A binder for this site had to cover a small patch of nonpolar side chains while accommodating the lysines, arginine and acidic residues around it, whose charges are costly to bury without a partner. The target was an anticodon-binding domain-containing protein from Candidatus Uhrbacteria, or possibly one domain of it. All structures and binding effects described here were computed, not measured.

Target sequence: MGVLIEHYAGAFPFWLAPAQVRIATVSEAFIPFATTILDQLTDAGIRAELDDSNEKVGKKIRDAATMKVPWTIVIGQKEVDGGDFKVNVFGQTEDVMIAASELVAKAVEASKFPIV

Starting minibinder, 94 residues: MKAIKDVIEAGLKSGDFKATAILAKGLAKDEIKKLRAEYKKDPSAATRRKIIIAEIVYNNADQVIDILDEGNGGSPMNIHIARFLLSYSLYYLQ

Folding the sequences together gives this model.
Amino acid sequence: MGVLIEHYAGAFPFWLAPAQVRIATVSEAFIPFATTILDQLTDAGIRAELDDSNEKVGKKIRDAATMKVPWTIVIGQKEVDGGDFKVNVFGQTEDVMIAASELVAKAVEASKFPIV
Amino acid sequence: MKAIKDVIEAGLKSGDFKATAILAKGLAKDEIKKLRAEYKKDPSAATRRKIIIAEIVYNNADQVIDILDEGNGGSPMNIHIARFLLSYSLYYLQ
């Protein structure tokens, strides 16, 4: 069966994106926790990246949006303390609040290839 | 910190993100100055946390101004980033 695959307009859908999740830390103090989240995602087969640079978190968010990464997650003290993740979804006007216990499952669900 | 929270809430409703960020940055700068003086006199974890939150607000507001001052600052992508930066700041202020 020949299928003509058209490029998704200006951005990849989550399941096709080369980098699906980009994690941005508020400061270097949060890199250890962010690494545990990165490991959980990559262990589940999610293509995730960590921005552990010394840049301000605002620049990290801007860089992720410029790269058109489907999900951007910011990790600071509130997230380390067990607060929900406020996830920026590229192209959406509202953020998604995801509990820490649900993050990996929701990413795996988003990564599934659509059934024809 | 209440004044900063109120400004950001109003700005998220109005959609005037640049004006919101200018006000929030100025208020955060003043708050950081006050909190650092307080911390110097009476160091506490609570005061340190407030300084960190105000610094997040300041830096995010600065990025909003930078993004919206660019030649394509009115683009849907830049407006989306600006909204997220302000919304994320508000999450920490609650």

The binder met the target mainly through its third and fourth helices. Each step was compared with the baseline, the best design up to that point.

## Step 1: Ile56 and Arg83

Leucine in place of Ile56, together with serine in place of Arg83, was predicted to weaken binding greatly. In helix 3, Ile56 had rested against target Val26. In helix 4, Arg83 had hydrogen-bonded to the backbone of target Thr93 and formed a salt bridge with target Asp95. The variant could not be placed reliably on the target, and neither substitution could be blamed alone.

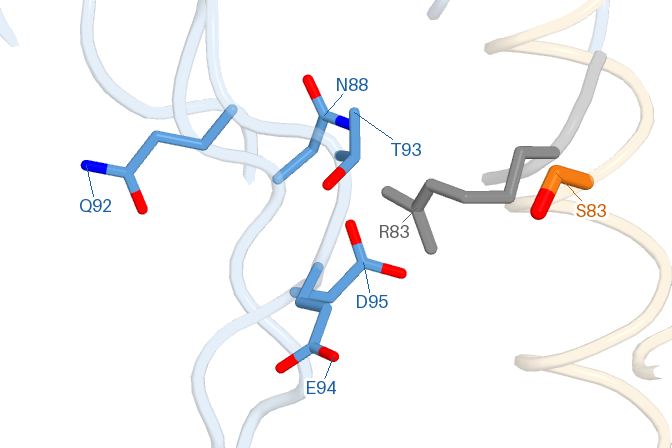
Serine (orange) in place of Arg83 (gray), with target residues including Thr93 and Asp95 in blue. Only one of the repeated predictions is pictured each time, with dashes for its possible hydrogen bonds; the description keeps to bonds found in a majority of the models.

## Step 2: Arg83

Tyrosine in place of Arg83 ranked lower. The ring only grazed target Thr93, replacing neither the backbone hydrogen bond nor the salt bridge to target Asp95. A positive side chain probably suited this acidic neighbor better.

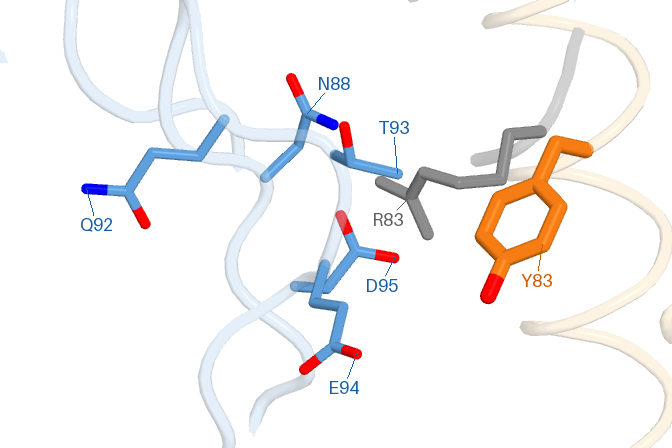
Tyrosine in place of Arg83, with target Thr93 and Asp95.

## Step 3: Ile81

Valine in place of Ile81 made a far better predicted binder and became the baseline. In helix 4, isoleucine had lain against target Arg62 and Ala65, whereas valine met target Ile61 and Arg62. Being one carbon smaller may have let it settle closer to the nonpolar patch, although the contacts did not fully explain so large a gain.

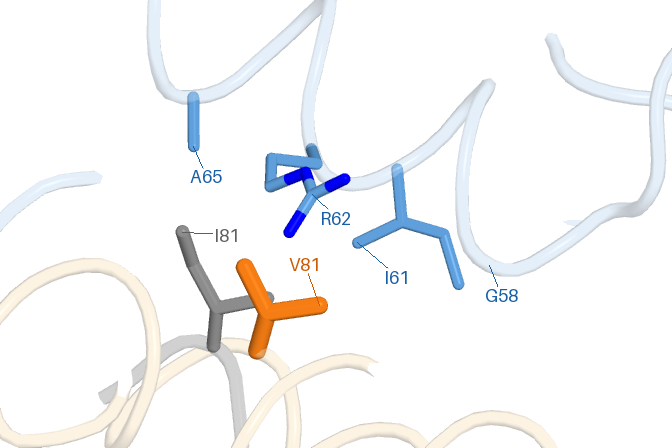
Valine in place of Ile81, with target Ile61, Arg62 and Ala65.

## Step 4: Glu70

Tryptophan in place of Glu70 was predicted to diminish binding. This loop glutamate had formed a salt bridge with target Arg62. Aromatic rings can stack on arginine, but this one found no lasting contact, and a new salt bridge between binder Arg49 and target Asp81 apparently did not compensate.

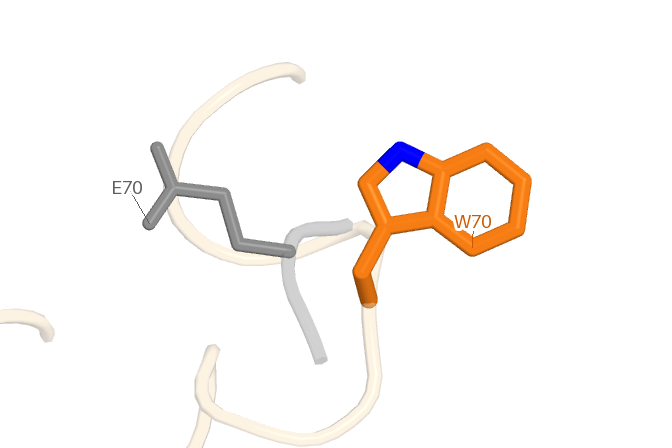
Tryptophan in place of Glu70, with the old binder overlaid on the new pose and no target residue near enough to draw.

## Step 5: Glu70

With serine in place of Glu70, the design ranked lower. Serine kept the position polar but was short and uncharged, and nothing replaced the lost pairing with target Arg62.

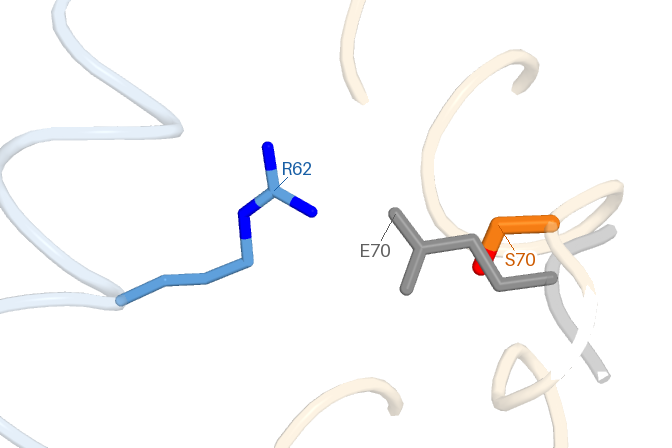
Serine in place of Glu70, with target Arg62.

## Step 6: Leu85

Alanine in place of Leu85 gave a much poorer predicted binder. From helix 4, leucine had covered target Gly58 and Ile61. Alanine scarcely reached the latter, and binder Val81 lost touch with it too. Glycine leaves room on a helix surface, which leucine had probably filled.

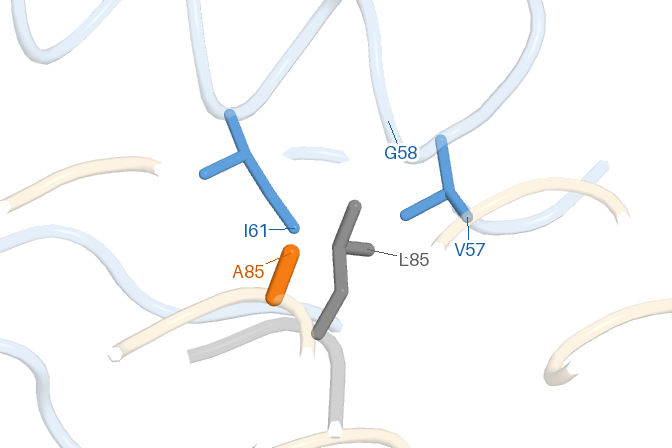
Alanine in place of Leu85, with target Val57, Gly58 and Ile61.

## Step 7: Glu70

Isoleucine in place of Glu70 was predicted to weaken binding. It gave up the salt bridge to target Arg62 and made no stable contact. Aromatic, polar and aliphatic replacements had now fared alike, pointing to the missing charge as the cause.

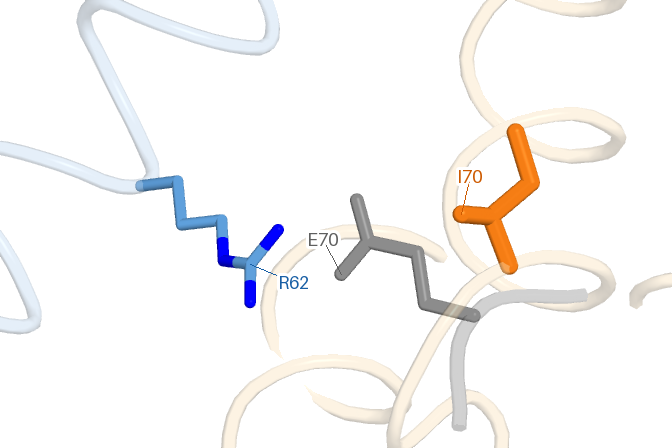
Isoleucine in place of Glu70, with target Arg62.

## Step 8: Ser87

Aspartate in place of Ser87 ranked lower. The serine, in helix 4, had hydrogen-bonded to both Lys86 and Asp95 of the target. Aspartate formed a salt bridge with the lysine but brought its negative charge close to Asp95. A neutral hydroxyl seemed better suited to sitting between opposite charges.

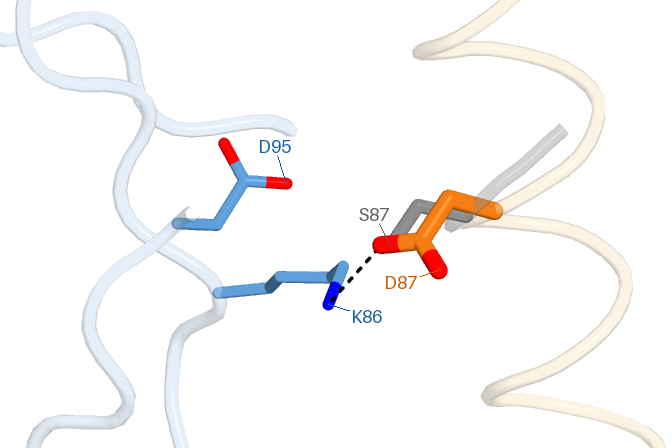
Aspartate in place of Ser87, with target Lys86 and Asp95.

## Step 9: Tyr92

Lysine in place of Tyr92 was predicted to diminish binding sharply. Near the end of helix 4, tyrosine had hydrogen-bonded to target Glu79 and the backbone of target Gln77 and Lys78. No dependable binding arrangement emerged for the variant. Losing those bonds, or adding positive charge beside target Lys78, may have been responsible.

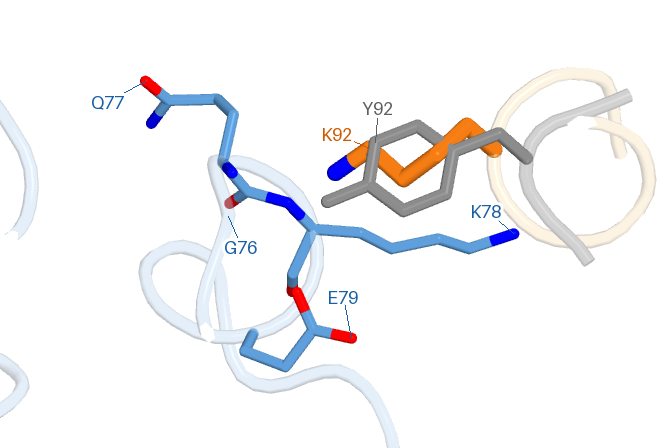
Lysine in place of Tyr92, with target Gln77, Lys78 and Glu79.

## Step 10: Tyr88

With alanine in place of Tyr88, the design ranked far lower. This helix 4 tyrosine had pressed against target Val74, Glu79 and Lys86 while hydrogen-bonding to the glutamate. A methyl group offered neither the bulk nor the hydroxyl, plausibly explaining why the binder's position became uncertain.

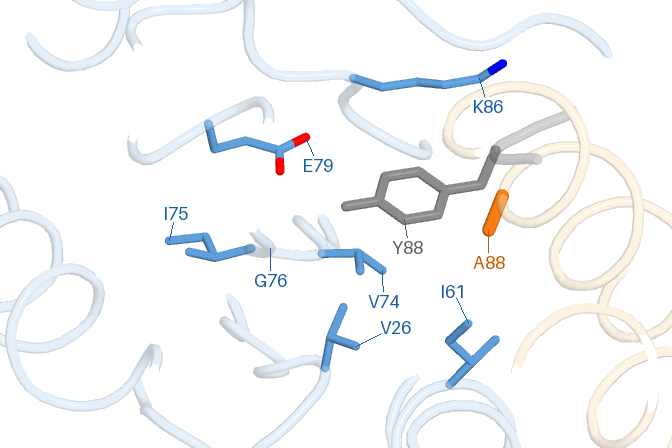
Alanine in place of Tyr88, with target Val26, Val74, Glu79 and Lys86.

## Step 11: Gln94

Tyrosine in place of Gln94 made a far poorer predicted binder. At the binder's C terminus, both residues merely brushed target Lys78. Elsewhere, binder Phe84 gained contact with target Lys86. The contacts did not explain the drop.

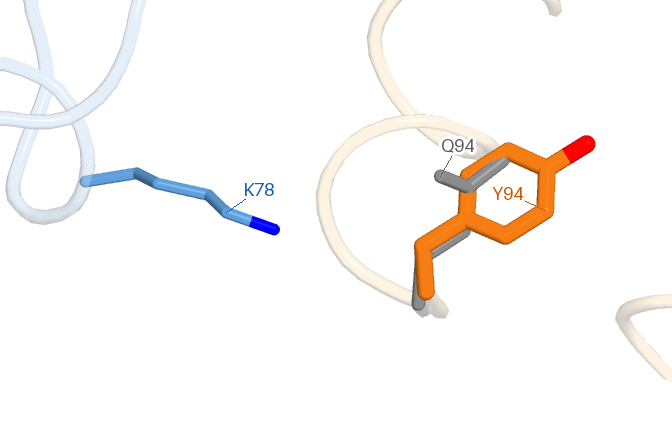
Tyrosine in place of Gln94, with target Lys78.

## Step 12: Glu70

Alanine in place of Glu70 ranked lower. Once more the salt bridge to target Arg62 vanished with nothing in exchange. Alanine was unlikely to cause crowding, which supported charge as the explanation.

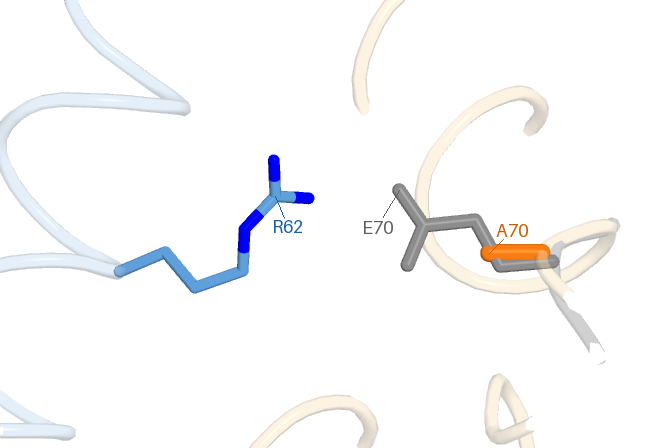
Alanine in place of Glu70, with target Arg62.

## Step 13: Gln63

Aspartate in place of Gln63 was predicted to strengthen binding and joined Val81 in the baseline. Like glutamine, it leaned from helix 3 onto target Lys56 and hydrogen-bonded to the backbone of target Gly58. Nearby, binder Asp62 and Asp66 gained salt bridges to that lysine. This acidic cluster may have outweighed losses elsewhere, including the bond from binder Ser87 to target Asp95.

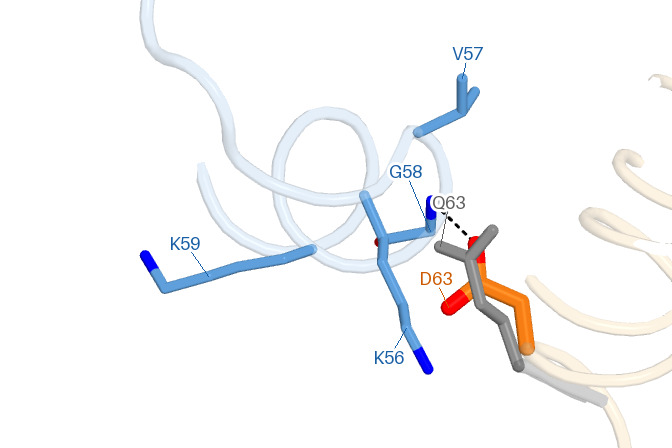
Aspartate in place of Gln63, with target Lys56 and Gly58.

## Step 14: Tyr92

Glutamine in place of Tyr92 was predicted to boost binding and was carried forward. It preserved the hydrogen bonds to target Glu79 and the backbone of target Gln77 and Lys78. Binder Arg49 and Ile53 also reached target Gln77, and Arg49 paired with target Asp81. Taken with the lysine result, this suggested that neutral hydrogen-bonding groups mattered more here than an aromatic ring.

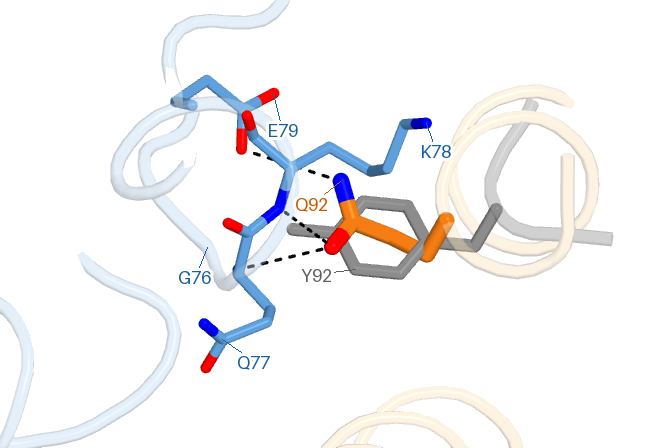
Glutamine in place of Tyr92, with target Gln77, Lys78 and Glu79.

## Step 15: Tyr91

Asparagine in place of Tyr91 left predicted binding essentially unchanged, and the baseline kept tyrosine. That helix 4 residue had touched target Lys78, Asp84, Lys86 and Met97, while asparagine reached only Lys86. The broad footprint apparently contributed less than its size implied.

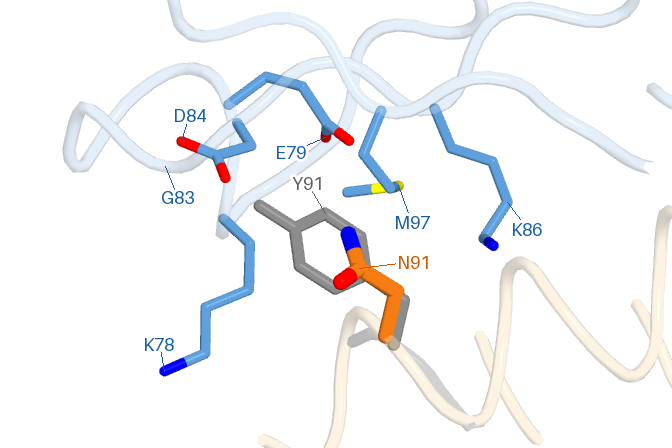
Asparagine in place of Tyr91, with target Lys78, Asp84, Lys86 and Met97.

## Step 16: Asp63 and Phe84

Glutamine in place of Asp63, combined with asparagine in place of Phe84, ranked higher. Both entered the baseline, reversing step 13. Gln63 retained the contacts with target Lys56 and Gly58. In helix 4, Phe84 had spanned target Ile61, Val74, Lys86, Asn88 and Asp95, whereas asparagine touched only Ile61.

The salt bridges from binder Asp62 and Asp66 to target Lys56 disappeared, as did the one from binder Glu70 to target Arg62, so the contacts offered no clear reason for the gain. Removing a nonpolar ring from beside charged groups may have helped, but neither substitution was tested alone on this baseline.

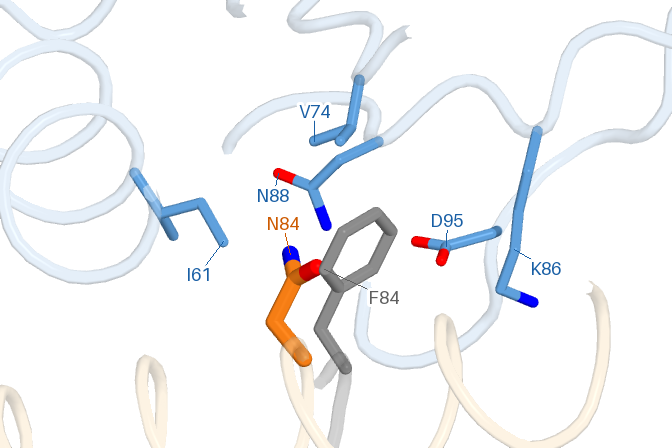
Asparagine in place of Phe84, with target Ile61, Val74, Lys86, Asn88 and Asp95.

## Step 17: Ile56

Phenylalanine in place of Ile56 gave a poorer predicted binder. Isoleucine had nestled against target Val26 and Phe30, but the ring kept only Val26. Binder Ile52 and Ile53 also lost contact with target Gln77. Although helix 4 gained contacts, the extra bulk may have unsettled helix 3.

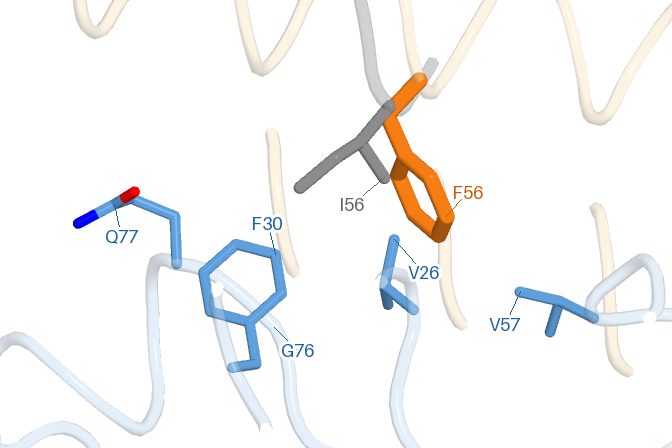
Phenylalanine in place of Ile56, with target Val26, Phe30 and Gln77.

## Step 18: Ile56

Histidine in place of Ile56 was predicted to weaken binding severely. It held on to neither Val26 nor Phe30 of the target, and binder Ile52 parted from target Gln77. A flat, polar ring probably matched this nonpolar spot in neither shape nor chemistry.

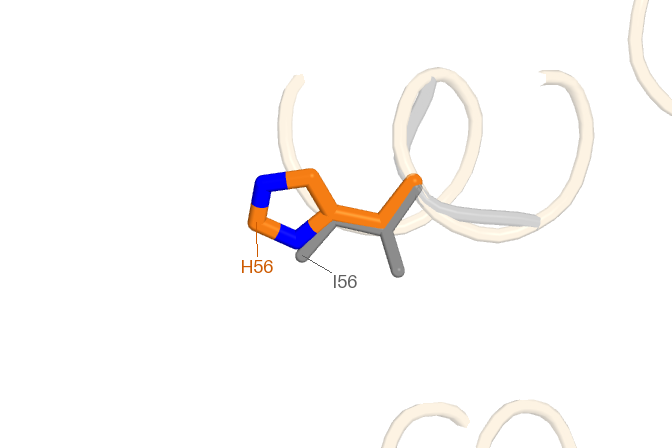
Histidine in place of Ile56, with the old binder overlaid on the new pose and no target residue near enough to draw.

## What the predictions favored

The best design came from step 16 and ranked far higher than the start, with a confidently modelled interface. It carried valine in place of Ile81, asparagine in place of Phe84 and glutamine in place of Tyr92.

Final sequence: MKAIKDVIEAGLKSGDFKATAILAKGLAKDEIKKLRAEYKKDPSAATRRKIIIAEIVYNNADQVIDILDEGNGGSPMNIHVARNLLSYSLYQLQ

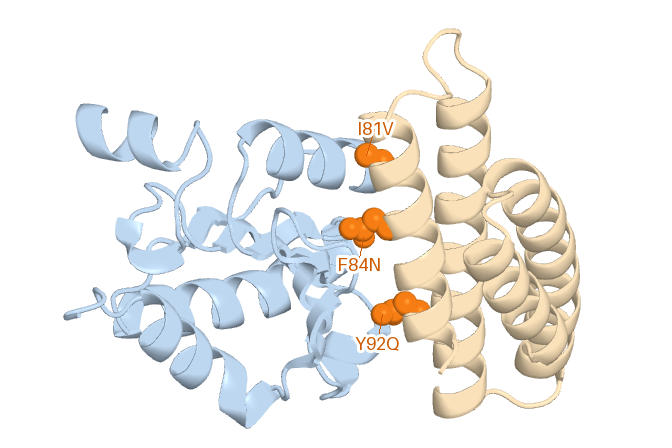
The final complex, with the target pale blue, the binder pale orange and side chains that differ from the start as orange spheres.

At the nonpolar core, the predictions favored aliphatic binder residues of closely matched size: Ile56 against target Val26 and Phe30, and Val81 and Leu85 along the target helix bearing Gly58, Ile61 and Arg62. Beside them, binder Tyr88 supplied both a ring for target Val74 and a hydrogen bond to target Glu79.

Around the edge, they favored neutral hydrogen-bonding residues, with binder Ser87 by target Lys86 and binder Gln92 by target Gln77, Lys78 and Glu79. Binder Glu70 and Arg83 outranked every replacement tried, although neither retained its salt bridge in the final model. Tyr91 tolerated a smaller amide.

The predictions argued against rings at binder position 56, trimming Leu85 or Tyr88 to alanine, tyrosine at the C terminus, and placing a charge beside a like charge on the target.